# A nanobody interface on dephospho-CoA kinase

The surface covered by this nanobody was a largely helical face of dephospho-CoA kinase from Eubacteriales, mixing charged side chains with hydrophobic patches and a few loops.

Target sequence: MYVIGITGGVGSGKSYAAHRLQEKLGATLLIADELGHVVMEPGRSAYCQIVEHFGQNIVSSDGSIDRAALAEIVFSDARARDWLNQVIHPAVIEYIRDTIRQNRTRSGILLIETALMYETGCDSLCDEVWLVYVPEEERIRRLASDRGYSEQKSKAIIQSQISETLLREKVQRIVPNDGTKEDLERALDALLTTLDTTALAKG

Starting nanobody: QVQLQESGGGLVQAGGSLRLSCAASGSINSIAVMGWYRQAPGKQREFVAISWIGGTEYAGSVKGRFTISRDNAKNTVYLQMNSLEPEDTAVYYCNVFYGDRDYWGQGTQVTVSA

This is the structural model for those sequences.
Amino acid sequence: MYVIGITGGVGSGKSYAAHRLQEKLGATLLIADELGHVVMEPGRSAYCQIVEHFGQNIVSSDGSIDRAALAEIVFSDARARDWLNQVIHPAVIEYIRDTIRQNRTRSGILLIETALMYETGCDSLCDEVWLVYVPEEERIRRLASDRGYSEQKSKAIIQSQISETLLREKVQRIVPNDGTKEDLERALDALLTTLDTTALAKG
Amino acid sequence: QVQLQESGGGLVQAGGSLRLSCAASGSINSIAVMGWYRQAPGKQREFVAISWIGGTEYAGSVKGRFTISRDNAKNTVYLQMNSLEPEDTAVYYCNVFYGDRDYWGQGTQVTVSA
Repeated sequence: MYVIGITGGVGSGKSYAAHRLQEKLGATLLIADELGHVVMEPGRSAYCQIVEHFGQNIVSSDGSIDRAALAEIVFSDARARDWLNQVIHPAVIEYIRDTIRQNRTRSGILLIETALMYETGCDSLCDEVWLVYVPEEERIRRLASDRGYSEQKSKAIIQSQISETLLREKVQRIVPNDGTKEDLERALDALLTTLDTTALAKG
Repeated sequence: QVQLQESGGGLVQAGGSLRLSCAASGSINSIAVMGWYRQAPGKQREFVAISWIGGTEYAGSVKGRFTISRDNAKNTVYLQMNSLEPEDTAVYYCNVFYGDRDYWGQGTQVTVSA
């Protein structure tokens, strides 16, 4: 399976672009920042470990983990919090690796979307990484209009992320998203043409 | 997934001090952006203070009186509030931004009597 990582700064529209790519490719899309919930679903290894460790008190009537009950335990007990994190992190990595090994999408392509691509080392799971790009000033304006963020909050978030200069040096492709939705569609279509050639050559 | 629990609110006379705490559940690290916001009755939520890897920032109305700090080992952010004024009366909310997501606490009431 060919793995494309999708990243971008806050306010870049990376989630929208990732969903558009998923639809155009018929690919599986993993949103890495949300996989912590997925690995805790009933029947998964992490679910079983968590229930065995904390007991039935953290299981809801429908068999799912009672997230409020679990949160209360880890708020008051740093050892429980550390243990839980040591279970969840490997489970997320294993989930991604299992998805890669299954190789069952129509395109043979897996998309992994995360804001923390290089900070978490998720890039090592990818054959190539794409940057969804919007200039910083426009990202700040979008965050204000879409999320109600103050300029101070937006600048703090941007400064906490890997710099755009470093990202541009690390990624294999750039998806401009500083224009219209139609501009994004054209940019994605052009990249997909090049990708089909590269993916087949590796396959 | 991150959940937040504020504590340390209460009633205090003008000129007094309070220290708010906000503990975060889940795995976060030093790149998390942590902050405090407040909402007085009938007003919109407003920025108070924010802490990130690059520094701290304060609302002008609290600069010099409030100090934000954090203990990354405990996943906890603090707001030391000194020289409190009746205008500081509000519900104070903890906010954490991590992994392209916002997390909010339920809030803690701070009341400053004249």

Residues are numbered sequentially along each chain, without an antibody numbering scheme. All structures were computed, and each swap's effect was inferred from the predicted interface rather than measured. Each design was built on, and compared with, the best one so far, called the parent sequence.

## CDR3 and its neighbouring target loops

The first design, Gly99→Glu in CDR3, was predicted to weaken binding. Glycine had only grazed the target's Asp33, Ala115 and Leu116, and with glutamate the complex could not be modelled reliably. A larger, acidic side chain may have fitted poorly beside Asp33.

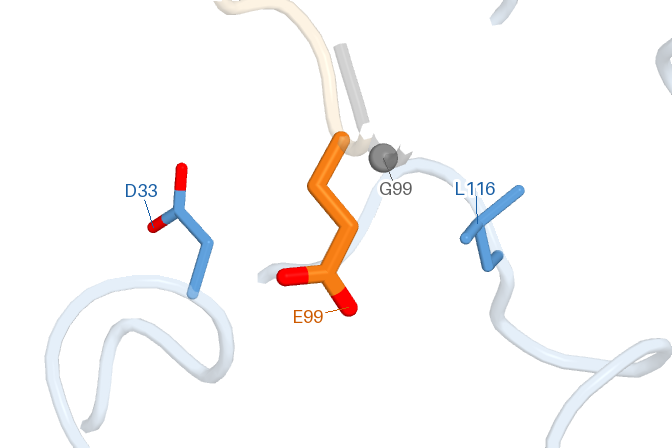
Gly99→Glu near target Asp33 and Leu116, with the old side chain gray, the new one orange and target residues blue. Only one of the repeated predictions is pictured each time, with dashes for its possible hydrogen bonds; a bond that most other predictions lack is treated as absent in the text.

Asp100→Tyr was predicted to diminish binding sharply. The aspartate had formed salt bridges with the target's Lys14 and Arg147, whereas the tyrosine design had no dependable pose. A bulky, neutral ring presumably could not replace that charge pairing.

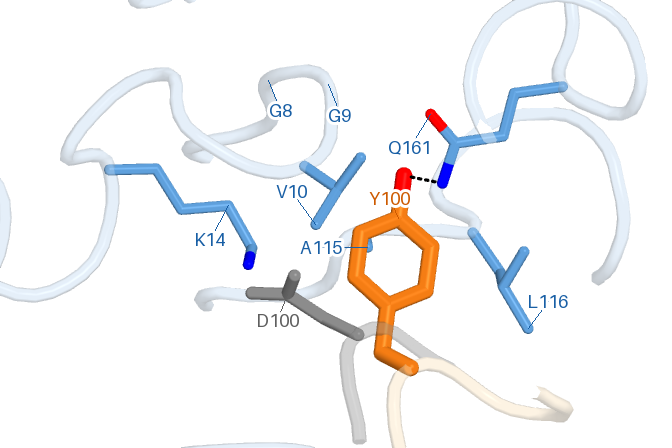
Asp100→Tyr with target Val10, Lys14 and surrounding residues.

Asp102→Glu was predicted to strengthen binding and became part of the parent sequence. Both acids packed against the target's Tyr149 and formed a salt bridge with its Lys153, although this model lacked aspartate's hydrogen bond to Tyr149. The extra methylene may have positioned the charge more comfortably, but the contacts did not explain the gain.

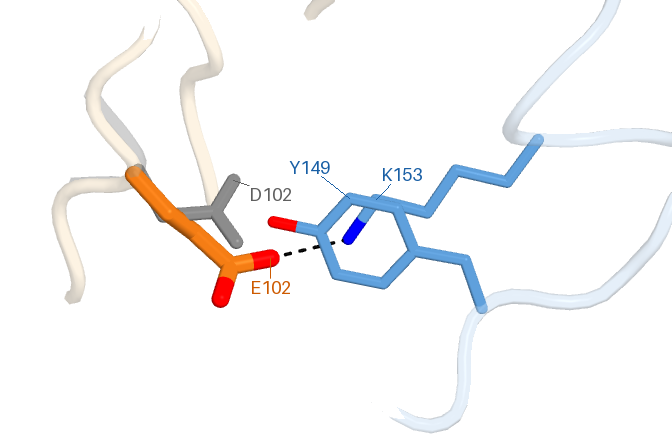
Asp102→Glu beside target Tyr149 and Lys153.

With Phe97→Asp, the nanobody was predicted to bind far more weakly. The ring had rested against the target's Val10, Tyr149 and Ile157, and no trustworthy pose emerged without it. Aspartate probably left this hydrophobic patch unfilled while bringing a charge into it.

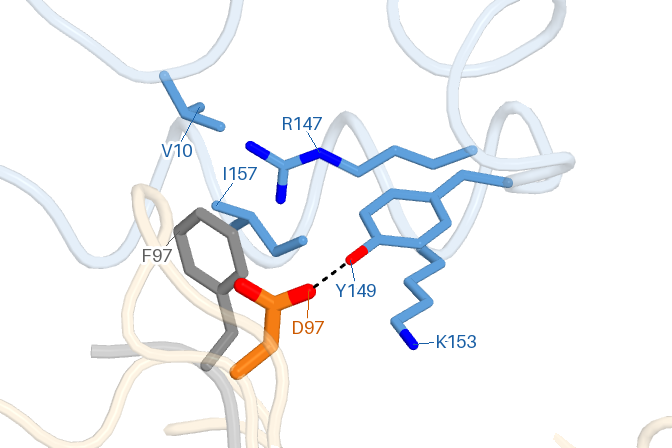
Phe97→Asp among target residues including Val10, Tyr149 and Ile157.

## CDR1 near the target's Ser160

Ile31→Arg was predicted to boost binding and was carried forward alongside Glu102. Isoleucine had made only light contact with the target's Leu116, Glu119 and Ser160. Arginine hydrogen-bonded to the Ser160 backbone, plausibly helped by its reach and donor groups. Elsewhere, framework residues Lys74 and Asn75 gained contacts with the target's Arg81, while binder Asp100 stopped packing against target Ala115, so the effect may not have been purely local.

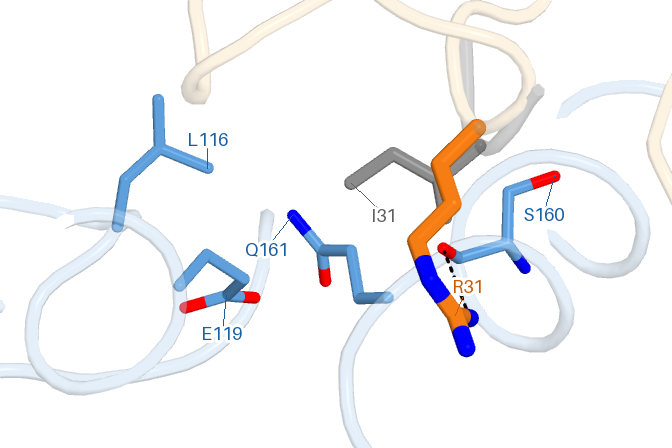
Ile31→Arg with target Leu116, Glu119, Ser160 and Gln161.

## CDR3 at the target's Lys14, Arg147 and Leu116

Asp100→Thr was predicted to be very harmful. The salt bridges to the target's Lys14 and Arg147 gave way to a backbone hydrogen bond with Arg147, and the backbone of binder Gly99 gained one to target Gln161. Neutral hydrogen bonding seemed a poor substitute for a carboxylate here.

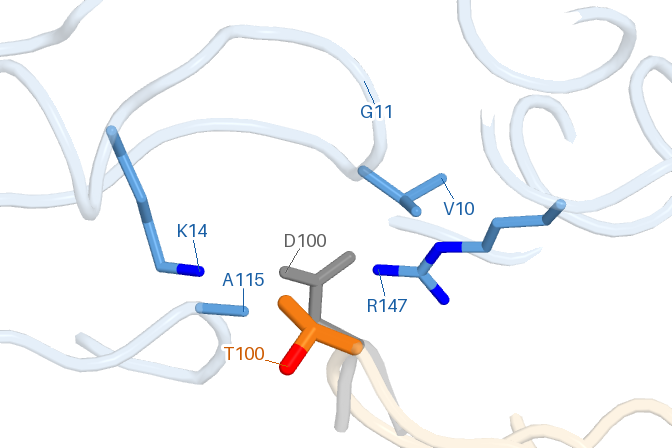
Asp100→Thr with target Lys14, Arg147 and nearby residues.

For Tyr98→Met, the prediction was much weaker binding. Tyrosine had packed against the target's Leu116, but methionine found no stable partner. Hydrophobicity alone was apparently insufficient, perhaps because a flexible chain lacks the ring's broad face.

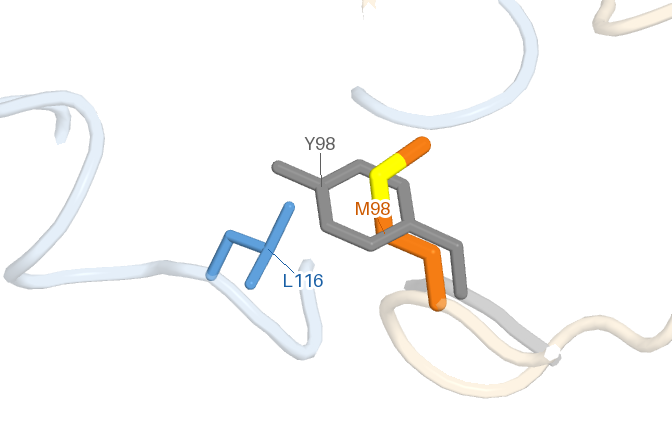
Tyr98→Met next to target Leu116.

Tyr98→Arg was also predicted to weaken binding greatly. Arginine merely brushed the target's Leu116, a nonpolar partner with nothing to offer its charge. A new backbone hydrogen bond from binder Gly99 to target Gln161 evidently did not compensate for the lost packing.

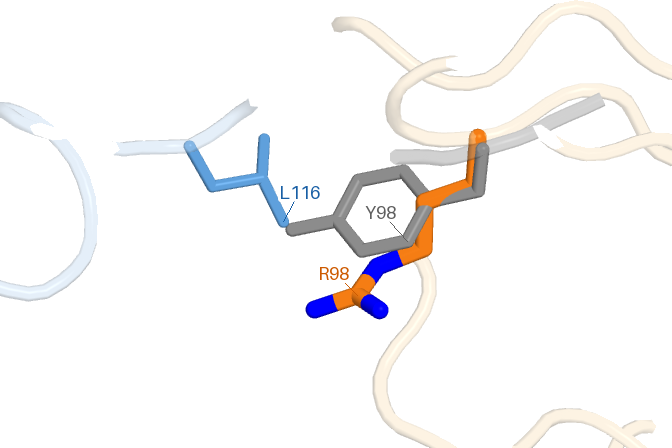
Tyr98→Arg next to target Leu116.

## CDR2 and CDR3 around the target's Lys153 and Leu116

Ile50→Val in CDR2 was predicted to diminish binding. Isoleucine had packed against the target's Lys153, while valine, one carbon smaller, kept no consistent contact and probably fell short. The framework also lost packing, from Ala23 to target Phe75 and from Asn75 to target Arg81.

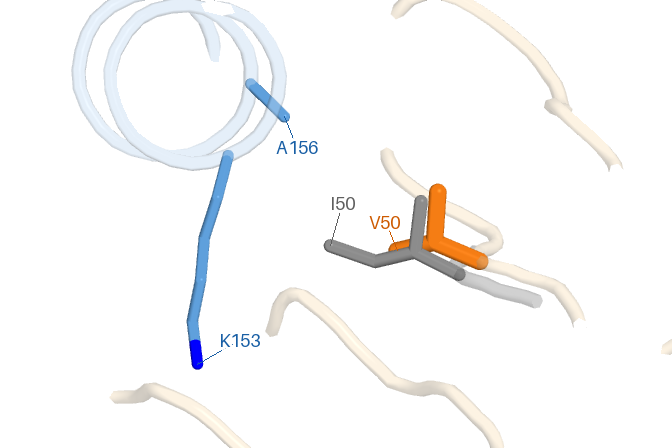
Ile50→Val near target Lys153 and Ala156.

In CDR3, Tyr98→Ile was predicted to be strongly harmful. Isoleucine made only glancing contact with the target's Leu116, and the bond from binder Gly99 to target Gln161 appeared again. Together with methionine and arginine, this suggested that tyrosine's ring shape mattered, though no other aromatic residue was tried.

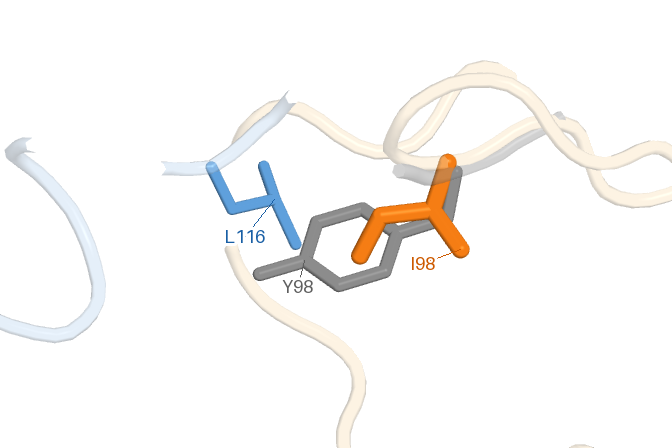
Tyr98→Ile next to target Leu116.

## CDR2 and CDR1 at the target's Gln159 and Ser160

The Trp52→Gln design was predicted to bind much more weakly. Glutamine kept tryptophan's packing against the target's Ala156 and its hydrogen bond to target Gln159, but no longer packed against Gln159. Binder Ile53 also lost its packing with target Ser160, although binder Arg31 gained a hydrogen bond to the target's Gln161 backbone. The indole's large surface therefore seemed important beyond its ability to donate a hydrogen bond.

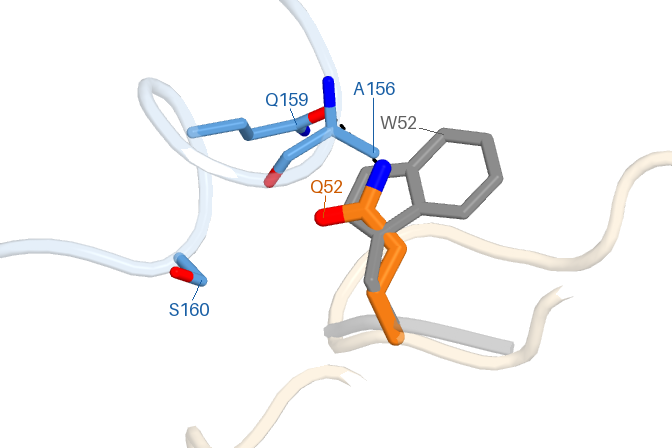
Trp52→Gln with target Ala156, Gln159 and Ser160.

Ile53→Thr was predicted to be harmless but no real help, so the parent sequence kept isoleucine. Threonine preserved the packing against the target's Ser160 and added hydrogen bonds to Ser160 and the Gln159 backbone. Meanwhile, framework Lys74 and Asn75 lost their contacts with target Arg81. Those changes may have cancelled out, or the new bonds may simply have replaced bonds to water.

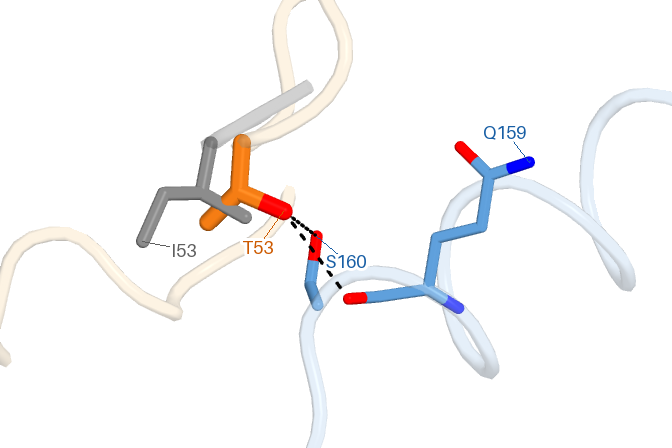
Ile53→Thr beside target Gln159 and Ser160.

Arg31→Tyr in CDR1 was predicted to weaken binding severely. Arginine had hydrogen-bonded to the target's Ser160 backbone, whereas the tyrosine design could not be placed with confidence. Since isoleucine had given a usable pose without that bond, the rigid ring's bulk may have been part of the problem.

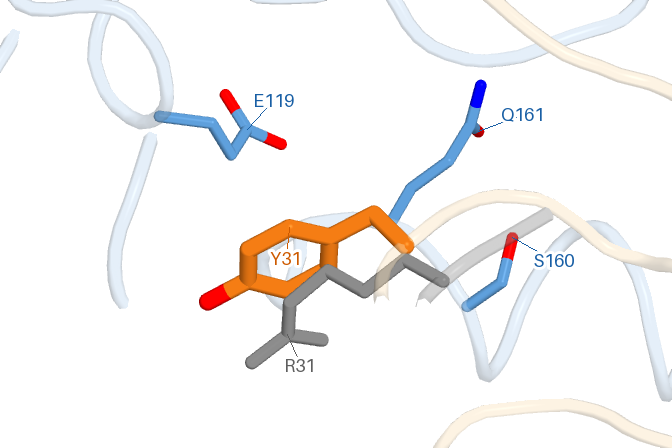
Arg31→Tyr near target Glu119, Ser160 and Gln161.

## CDR3 and the basic patch

Glu102→Asp, a reversion with Arg31 now present, was predicted to diminish binding. In these models both acids packed against and hydrogen-bonded to the target's Tyr149, and both paired with its Lys153. Binder Asp100 gained a backbone hydrogen bond to target Arg147, while binder Asn75 lost contact with target Arg81. The preference for glutamate thus held, again without a clear local explanation.

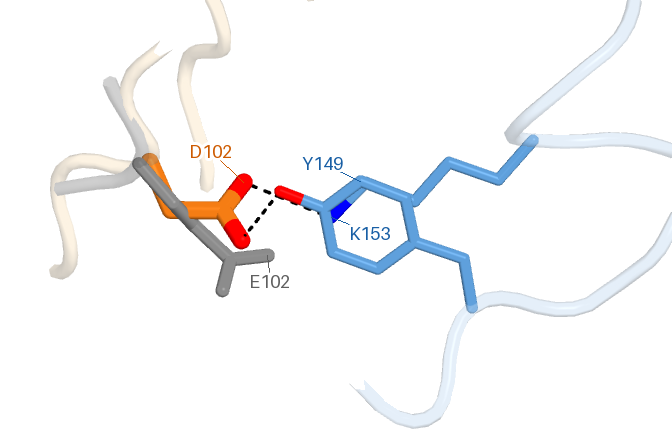
Glu102→Asp beside target Tyr149 and Lys153.

Asn95→His was predicted to be harmful. Histidine retained asparagine's hydrogen bond to the target's Lys153, but the framework lost its Ala23 contact with target Phe75 and its Lys74 and Asn75 contacts with target Arg81. The larger ring may have shifted how the nanobody sat.

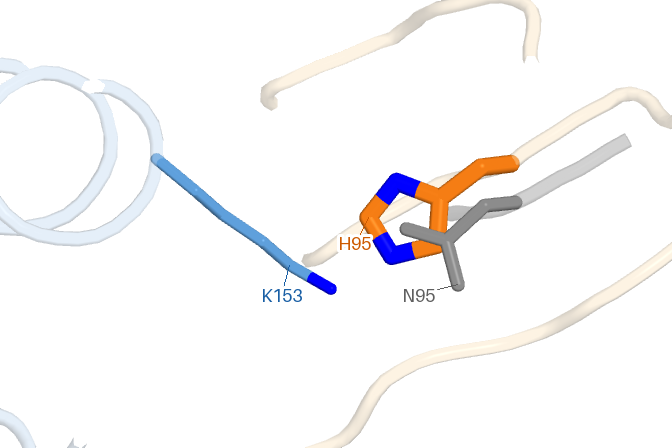
Asn95→His beside target Lys153.

Asp100→Ile was predicted to weaken binding drastically. In place of the complex with salt bridges to the target's Lys14 and Arg147, no reliable pose was found. Aromatic, polar and aliphatic replacements had all fared badly, pointing to the missing negative charge as the likely common cause.

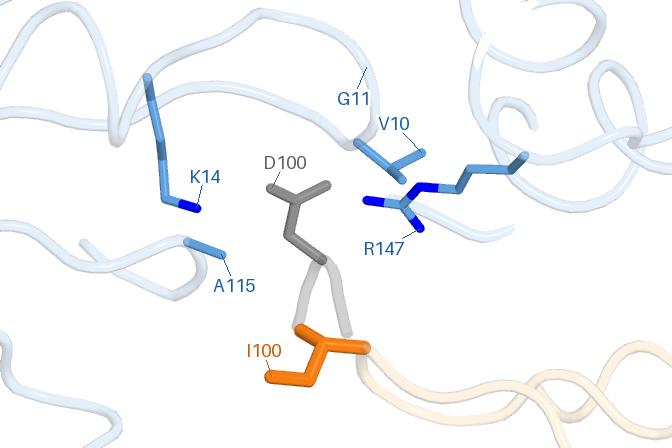
Asp100→Ile with target Lys14, Arg147 and nearby residues.

## What this target asks of a binder

The best design combined Ile31→Arg with Asp102→Glu. It was predicted to bind far more tightly than the starting nanobody, with moderate confidence in the modelled interface.

Its sequence: QVQLQESGGGLVQAGGSLRLSCAASGSINSRAVMGWYRQAPGKQREFVAISWIGGTEYAGSVKGRFTISRDNAKNTVYLQMNSLEPEDTAVYYCNVFYGDREYWGQGTQVTVSA

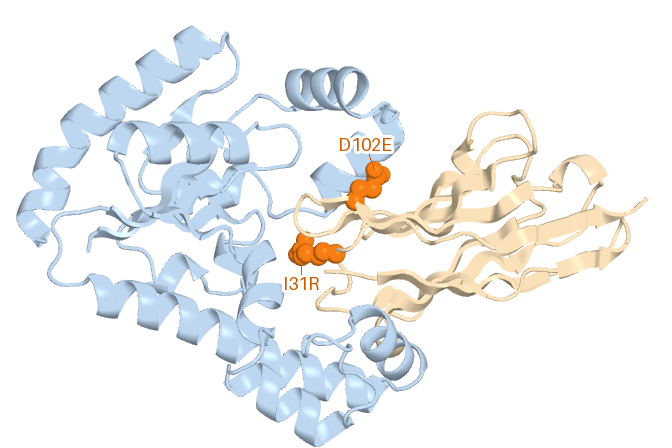
The whole complex, with the target pale blue, the binder pale orange and side chains that differ from the start shown as orange spheres.

The predictions favored acidic CDR3 residues facing the target's basic ones: Asp100 against target Lys14 and Arg147, and Glu102 against target Lys153 and Tyr149. They also favored aromatic packing, with Phe97 on the target's Val10, Tyr149 and Ile157, Tyr98 on its Leu116, and Trp52 on its Ala156 and Gln159.

Around that core, the preferred binder residues were a long hydrogen-bond donor at 31, a compact amide at 95, isoleucine over valine at 50, and glycine over glutamate at 99. Position 53 accepted either isoleucine or threonine. The swaps to avoid, according to these models, were those that removed the charge at 100, traded an interface ring for a non-aromatic side chain, or put a ring at 31 or 95.